Mutations in a minibinder against an NYN domain-containing protein

The target is an NYN domain-containing protein from Actinomycetota.

Target sequence, possibly a single domain: MLVLVDAPNVRRSLWPNLSPERLVELLARWADAKGVEAIAVFDGPAPEPVAGVEVVGTGAESADDWITRRATQLSEPYVLVTSDRELRERAGGSAKRIIGGGAFARELAALV

Starting binder sequence: SYEEIAHIKGQIEQDKEDYRFDMDRLKRKGASQAAFDQEFKEFVADMTLLNKQLKAAEEAVAQ

Predicted structure:
Amino acid sequence: MLVLVDAPNVRRSLWPNLSPERLVELLARWADAKGVEAIAVFDGPAPEPVAGVEVVGTGAESADDWITRRATQLSEPYVLVTSDRELRERAGGSAKRIIGGGAFARELAALV
Amino acid sequence: SYEEIAHIKGQIEQDKEDYRFDMDRLKRKGASQAAFDQEFKEFVADMTLLNKQLKAAEEAVAQ
Repeated sequence: MLVLVDAPNVRRSLWPNLSPERLVELLARWADAKGVEAIAVFDGPAPEPVAGVEVVGTGAESADDWITRRATQLSEPYVLVTSDRELRERAGGSAKRIIGGGAFARELAALV
Repeated sequence: SYEEIAHIKGQIEQDKEDYRFDMDRLKRKGASQAAFDQEFKEFVADMTLLNKQLKAAEEAVAQ
């Protein structure tokens, strides 16, 4: 099971906002605990990758565009993590499950 | 802080919008009653957490 994470959306769902590095660290622990593969997609420079999580910095395109394109290329079930309405509509149609950014951020916060 | 309170209130509203979207999606997919029940349980648990966080943030400001 692959999990596609809209990192900007998840980061701004906590107060104070989650640093890119902290998000990747927590996501790695979460993905390991769930036995899933995860990709954290950022709108530009991405933090250093850690074991167990793929990290994408999109540079010239938005994270939304990258996730939408990746979702159309997948032939297997995936989970989409975002509360962005437009991204949910563009990339969520074939998703097995869609998780809100805030709900996901709070689940990650519970690991610590 | 007042900023934390505003943030939590925004998250409560976002969570409600996410729930409406999720329920509409389950309806369109012809999902089972068990799937609807599970989604509702998750929503209630998340709202409970958010309301506790809101109450704590409001009390801290009142100090």

All structures and outcomes here are computed, and none has been confirmed by experiment.

1. The first variant changes the binder's lysine 29 to arginine and glutamate 39 to alanine. Lys29, on helix 1, grazes target Ala95 and Lys96, while Glu39, on helix 2, has no lasting contact. If both mutations are applied, predicted binding goes up, and this variant becomes the reference on which further mutations are made and judged. Arg29 also brushes target Gly93, and binder Glu17 gains a backbone hydrogen bond with target Arg85. Ala39 stays out of the interface, but neither mutation can be credited alone.

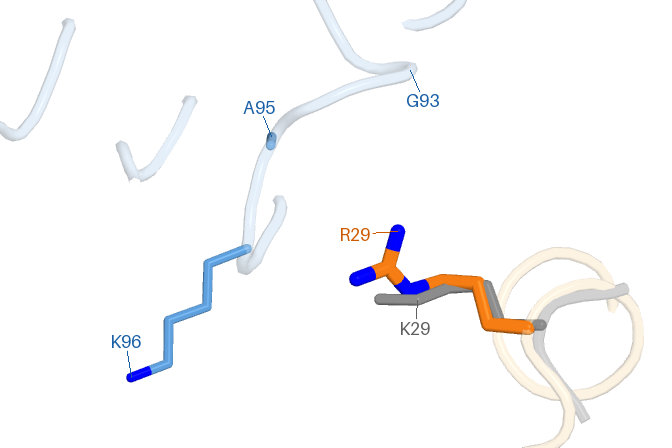
Lysine 29 to arginine beside target Gly93, Ala95 and Lys96, with the old side chain gray, the new one orange and target residues blue. Here and below, any dashes link polar atoms that lie close in one sampled model; the discussion ignores those that don't recur across predictions.

2. Phenylalanine 21 and leucine 49 both change to glutamate. Phe21, on helix 1, lies against target Arg85 and Arg88, and Leu49, on helix 2, against target Arg106. Owing to these mutations, the modelled complex weakens sharply. The binder can no longer be placed reliably, so there are no new contacts to interpret. Giving up two hydrophobic side chains may cost more than attraction to the arginines returns.

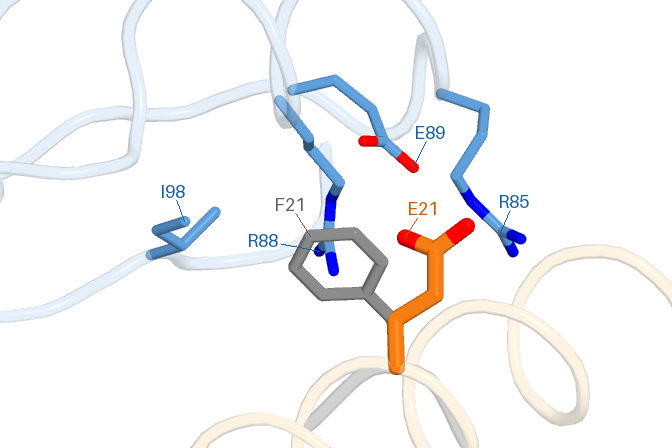
Phenylalanine 21 to glutamate, laid onto the earlier design's pose, with target Arg85, Arg88, Glu89 and Ile98.

3. This variant takes aspartate 18 to glutamate and glutamine 53 to methionine. Asp18, on helix 1, hydrogen-bonds to target Ser83 and forms a salt bridge with Arg88; Gln53, on helix 2, has no regular partner. There is reason to expect that the pair makes binding much weaker. Glu18 keeps the hydrogen bond but loses the salt bridge, and Met53 only skims target Arg106. The extra methylene may misplace the carboxylate, though its effect is not isolated.

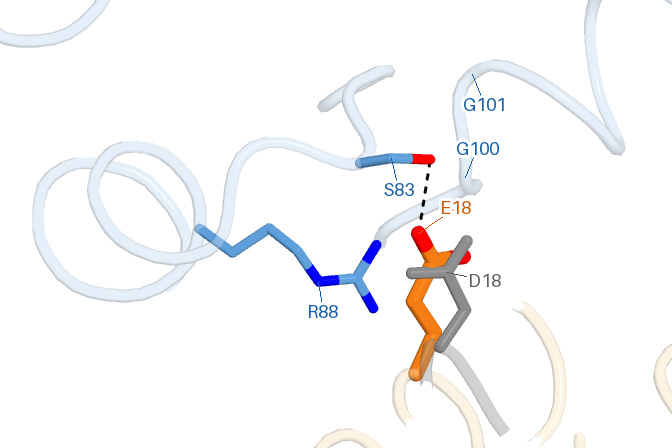
Aspartate 18 to glutamate, with target Ser83, Arg88, Gly100 and Gly101.

4. Arginine 25 changes to tyrosine. From helix 1, Arg25 hydrogen-bonds to the target's loop backbone at Gly92 and Ala95 and rests on Ile98. Against this target, the variant is predicted to be a far worse binder than the reference. Tyr25 keeps those contacts, and only binder Glu17's backbone hydrogen bond with target Arg85 disappears, so the contacts do not readily explain so large a drop.

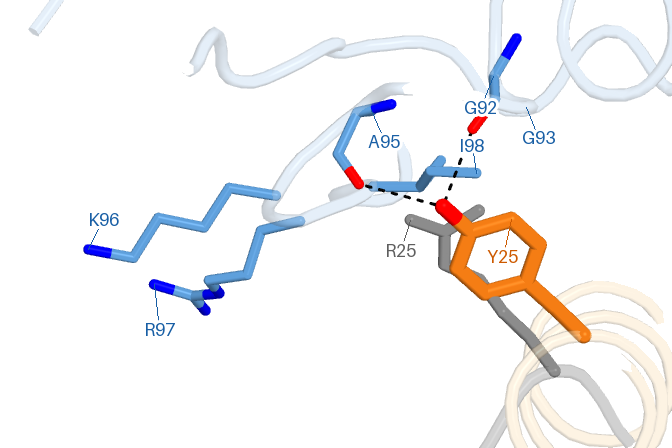
Arginine 25 to tyrosine, with target Gly92, Ala95 and Ile98.

5. Aspartate 18 changes to tyrosine, replacing the carboxylate that links target Ser83 and Arg88. If this mutation is applied, computed binding falls steeply. No dependable arrangement of the complex emerges. A bulky neutral ring probably cannot stand in for a short acid between a hydroxyl and a guanidinium group.

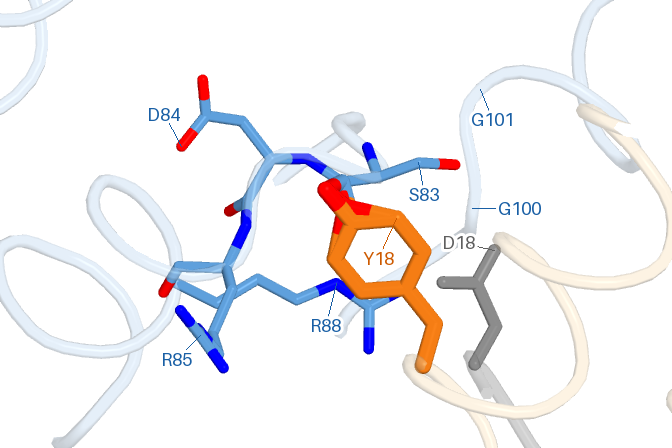
Aspartate 18 to tyrosine, with target Ser83, Arg85 and Arg88.

6. Histidine 7 changes to phenylalanine. His7, early in helix 1, sits against target Ser13, Leu14 and Trp15. Owing to this mutation, the modelled complex strengthens, and the variant becomes the reference. Phe7 keeps those neighbours and also reaches target Arg12. A larger, nonpolar ring plausibly covers the surface around the leucine and tryptophan better than imidazole does.

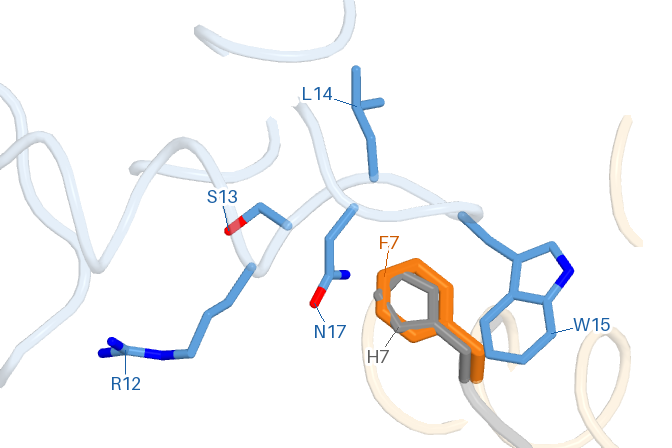
Histidine 7 to phenylalanine, with target Arg12, Ser13, Leu14 and Trp15.

7. Glutamate 3, which leans on target Trp15 from the start of helix 1, changes to isoleucine. There is reason to expect that this makes binding neither stronger nor weaker, and the reference keeps Glu3. Ile3 touches the same tryptophan, suggesting that extra hydrophobicity buys little here.

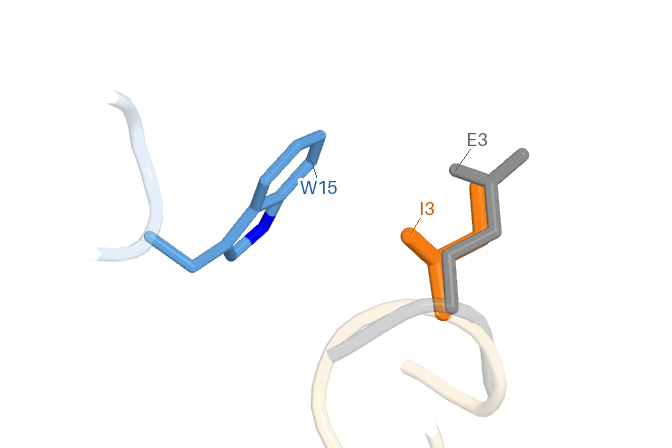
Glutamate 3 to isoleucine, with target Trp15.

8. Aspartate 46 changes to tyrosine. Asp46, on helix 2, touches target Ala103 and forms a salt bridge with Arg106. The variant is predicted to bind the target far less well than the reference. Tyr46 still meets Ala103 but cannot supply the negative charge, so the lost salt bridge is the likely cause.

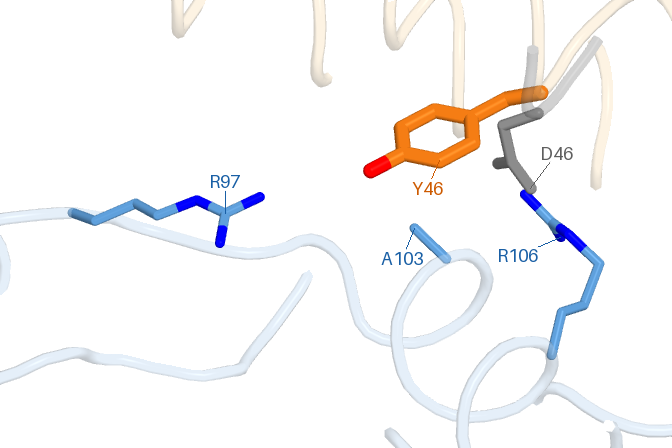
Aspartate 46 to tyrosine, with target Arg97, Ala103 and Arg106.

9. Here aspartate 46 goes to proline and leucine 50 to arginine. Both original residues engage target Arg106, Asp46 by charge and Leu50 by packing. If both mutations are applied, predicted binding drops a long way. Pro46 touches Arg106 without a salt bridge, Arg50 merely brushes target Gly102, and binder Gln11 loses its hydrogen bond to Arg106. Proline may distort helix 2 and the added positive charge may be repelled, but their shares cannot be separated.

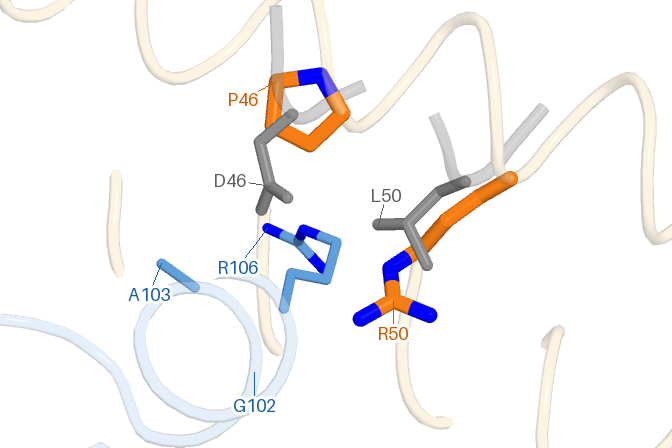
Aspartate 46 to proline and leucine 50 to arginine, with target Gly102, Ala103 and Arg106.

10. Glutamine 14, which rests against target Ser83 from helix 1, changes to asparagine. Owing to this shortening, the modelled complex weakens. Asn14 trades the packing for a hydrogen bond to Ser83, and binder Asp18 gains a salt bridge with target Arg85. Perhaps the longer side chain's packing is worth more than these polar contacts, which must compete with water.

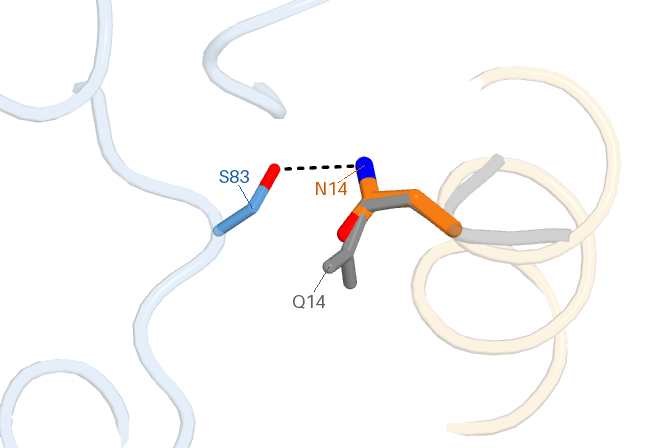
Glutamine 14 to asparagine, with target Ser83.

11. Glutamate 42 changes to asparagine. Glu42, on helix 2, forms a salt bridge with target Arg97. The expectation is that binding becomes neither stronger nor weaker, and the mutation is not carried forward. Asn42 hardly reaches Arg97, which suggests that this salt bridge contributes little.

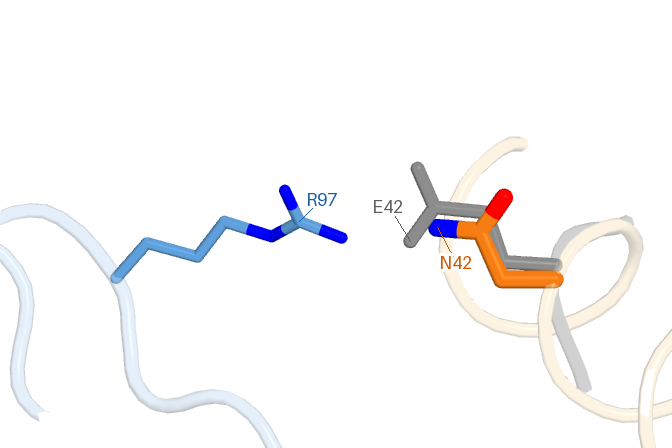
Glutamate 42 to asparagine, with target Arg97.

12. Phenylalanine 7, whose ring spans target Arg12 through Trp15, changes to methionine. Against the target, this variant is a much worse predicted binder than the reference. Met7 retains only Trp15. Binder Gln11 exchanges its hydrogen bond to target Arg106 for one to the Ser13 backbone, and binder Arg25 loses its bond to target Gly92. Hydrophobicity alone seems insufficient at position 7, where a broad, rigid ring probably matters.

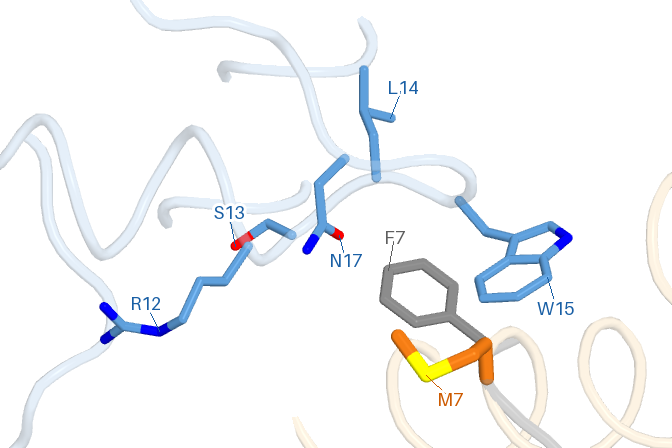
Phenylalanine 7 to methionine, with target Arg12, Ser13, Leu14 and Trp15.

13. This variant takes phenylalanine 7 to tyrosine and phenylalanine 21 to aspartate. In the reference, Phe7 covers target Arg12 through Trp15, and Phe21 now lies on target Arg88 and Glu89. If both mutations are applied, computed binding goes down sharply. Tyr7 hydrogen-bonds to the target backbone at Ser13 and Leu14 but leaves Arg12. Asp21 pairs with Arg88 yet sits near the negative Glu89, and binder Arg25 loses its bonds to the target backbone. Charge repulsion may contribute, although the tyrosine cannot be excluded.

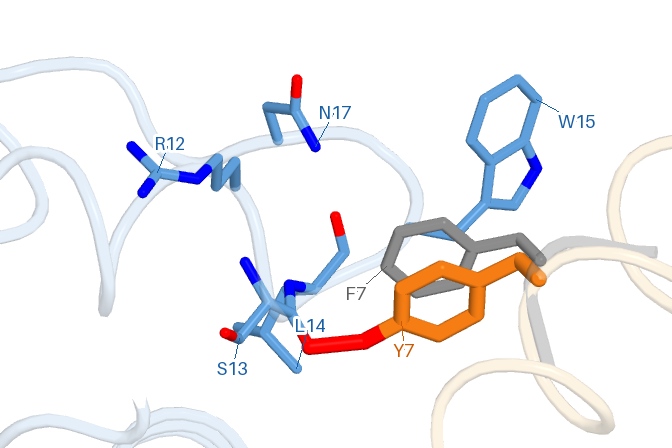
Phenylalanine 7 to tyrosine, with target Arg12, Ser13, Leu14 and Trp15.

14. Leucine 49, which lies against target Arg106, changes to aspartate. Owing to this mutation, the complex is predicted to weaken. Asp49 makes only glancing contact, and binder Asp46 loses both its salt bridge with Arg106 and its packing against target Ala103. The leucine may hold the arginine where Asp46 can reach it, a job another acid does poorly.

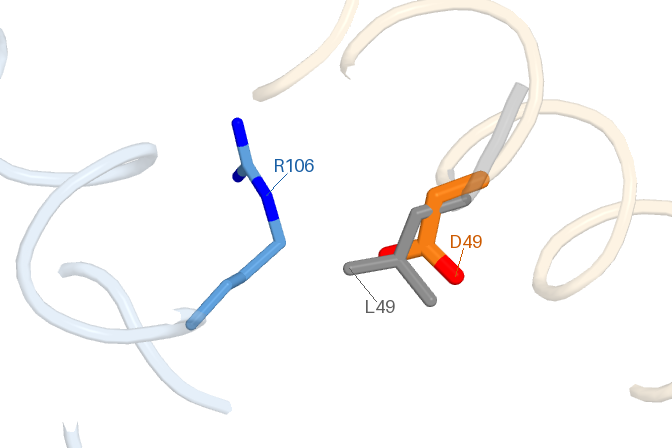
Leucine 49 to aspartate, with target Arg106.

15. Serine 1 changes to threonine and arginine 25 to glutamate. Ser1, at the binder's tip, grazes target Trp15, while Arg25 bonds to the target backbone at Gly92 and Ala95. There is reason to expect much weaker binding from this pair. Thr1 behaves like the serine, but Glu25 only skims target Gly92 and Gly93, and binder Arg29 takes over the backbone bonds. Glutamate cannot donate hydrogen bonds to carbonyls, making it the likelier, though unproven, cause.

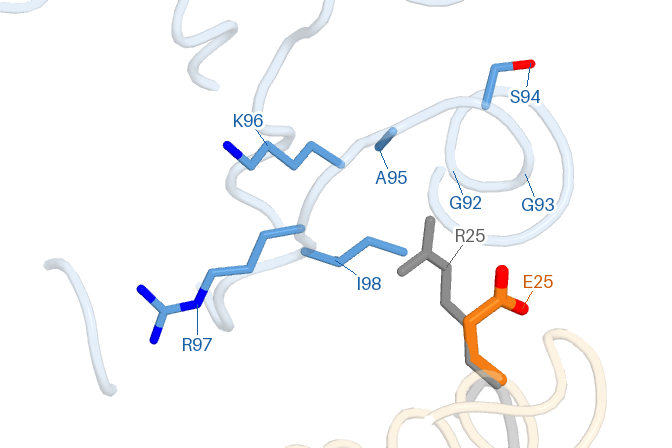
Arginine 25 to glutamate, with target Gly92, Gly93, Ala95 and Ile98.

16. Glutamate 3 changes to arginine, reversing the charge beside target Trp15. The variant is predicted to be about as good a binder as the reference, which stays unchanged. Arg3 rests on the tryptophan just as glutamate and isoleucine do, so this contact appears indifferent to charge.

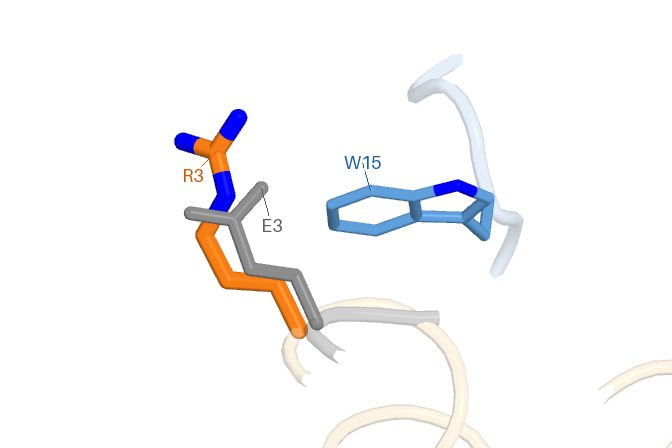
Glutamate 3 to arginine, with target Trp15.

17. Phenylalanine 21, lying on target Arg88 and Glu89, changes to glutamate, this time alone. If this mutation is applied, predicted binding stays about flat, and the reference keeps Phe21. Glu21 forms salt bridges with target Arg85 and Arg88, and binder Asp18 adds one with Arg85, plausibly offsetting the lost ring. The drop in variant 2 may therefore stem from Glu49 or the combination, although that binder also differs at position 7.

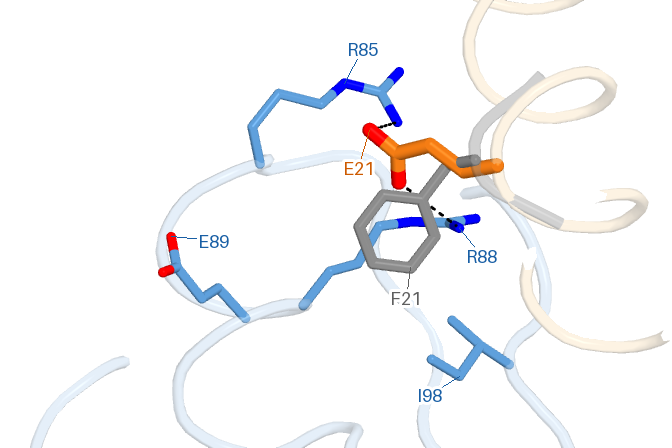
Phenylalanine 21 to glutamate, with target Arg85, Arg88, Glu89 and Ile98.

18. Phenylalanine 7 returns to histidine and arginine 25 changes to tryptophan. Phe7 covers target Arg12 through Trp15, and Arg25 holds target Gly92, Ala95 and Ile98. Owing to the pair, the modelled complex weakens. His7 bonds to the target's Ser13 backbone but loses Arg12. Trp25 keeps the Gly92 bond, loses the Ala95 bond, and lies across target Ala95, Arg97 and Ile98. Undoing variant 6 could account for the decline, so tryptophan's own effect is uncertain.

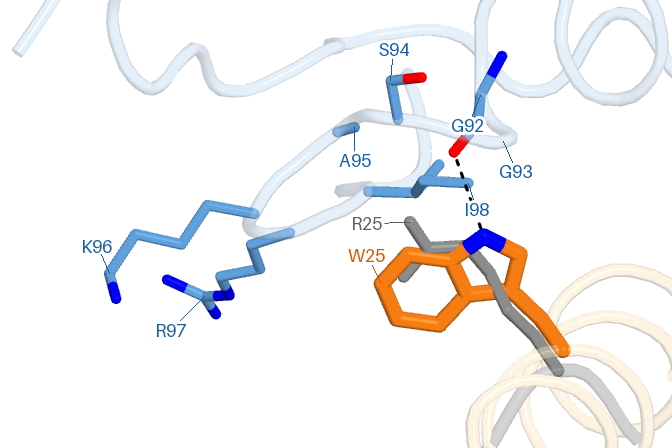
Arginine 25 to tryptophan, with target Gly92, Ala95, Arg97 and Ile98.

19. Arginine 25 changes to asparagine, shortening the side chain that reaches target Gly92, Ala95 and Ile98. There is reason to expect that this makes binding stronger, and the variant becomes the reference. Asn25 gives up Gly92 but keeps the Ala95 backbone bond and the Ile98 contact. Binder Glu17 gains a salt bridge with target Arg88 as binder Asp22 loses its own, and binder Asp18 and Phe21 newly touch target Gly100 and Ile98, respectively. A compact amide may let helix 1 settle more snugly here, even though binder Phe7 slips off target Arg12.

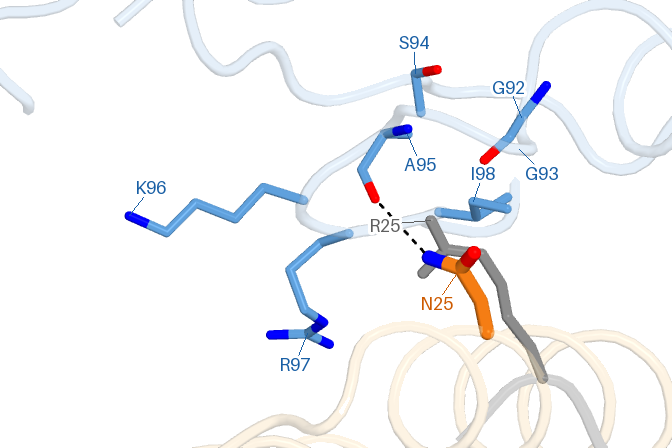
Arginine 25 to asparagine, with target Gly92, Ala95 and Ile98.

The best design overall is variant 19, predicted to bind far better than the starting binder. It carries histidine 7 to phenylalanine, arginine 25 to asparagine, lysine 29 to arginine and glutamate 39 to alanine.

Final binder sequence: SYEEIAFIKGQIEQDKEDYRFDMDNLKRRGASQAAFDQAFKEFVADMTLLNKQLKAAEEAVAQ

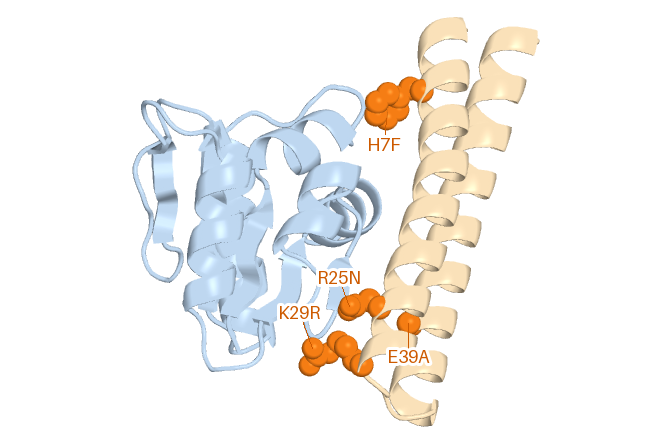
The whole final complex, with the target pale blue, the binder pale orange and the side chains that differ from the start as orange spheres.

The predictions favor a binder that meets this arginine-rich surface with precisely placed acids supported by packing. On helix 1, they favor phenylalanine at 7 against target Ser13 through Trp15, glutamine at 14 against target Ser83, and aspartate at 18 between target Ser83 and Arg88. At 25 they favor a small neutral hydrogen-bond donor, asparagine, facing the target's Ala95 backbone, with binder Arg29 bonding to the same loop. On helix 2, they favor aspartate at 46 and leucine at 49 around target Arg106, with Leu50 alongside, though that residue is never varied alone.

Binder positions 3 and 42 tolerate the changes tried, and 21 accepts phenylalanine or glutamate. The predictions disfavor methionine at 7, a shorter amide at 14, tyrosine at 18, 25 or 46, and an acid at 49. Glutamate at 18 or 25, aspartate at 21 and proline at 46 also look best avoided, although the evidence for them comes only from paired mutations.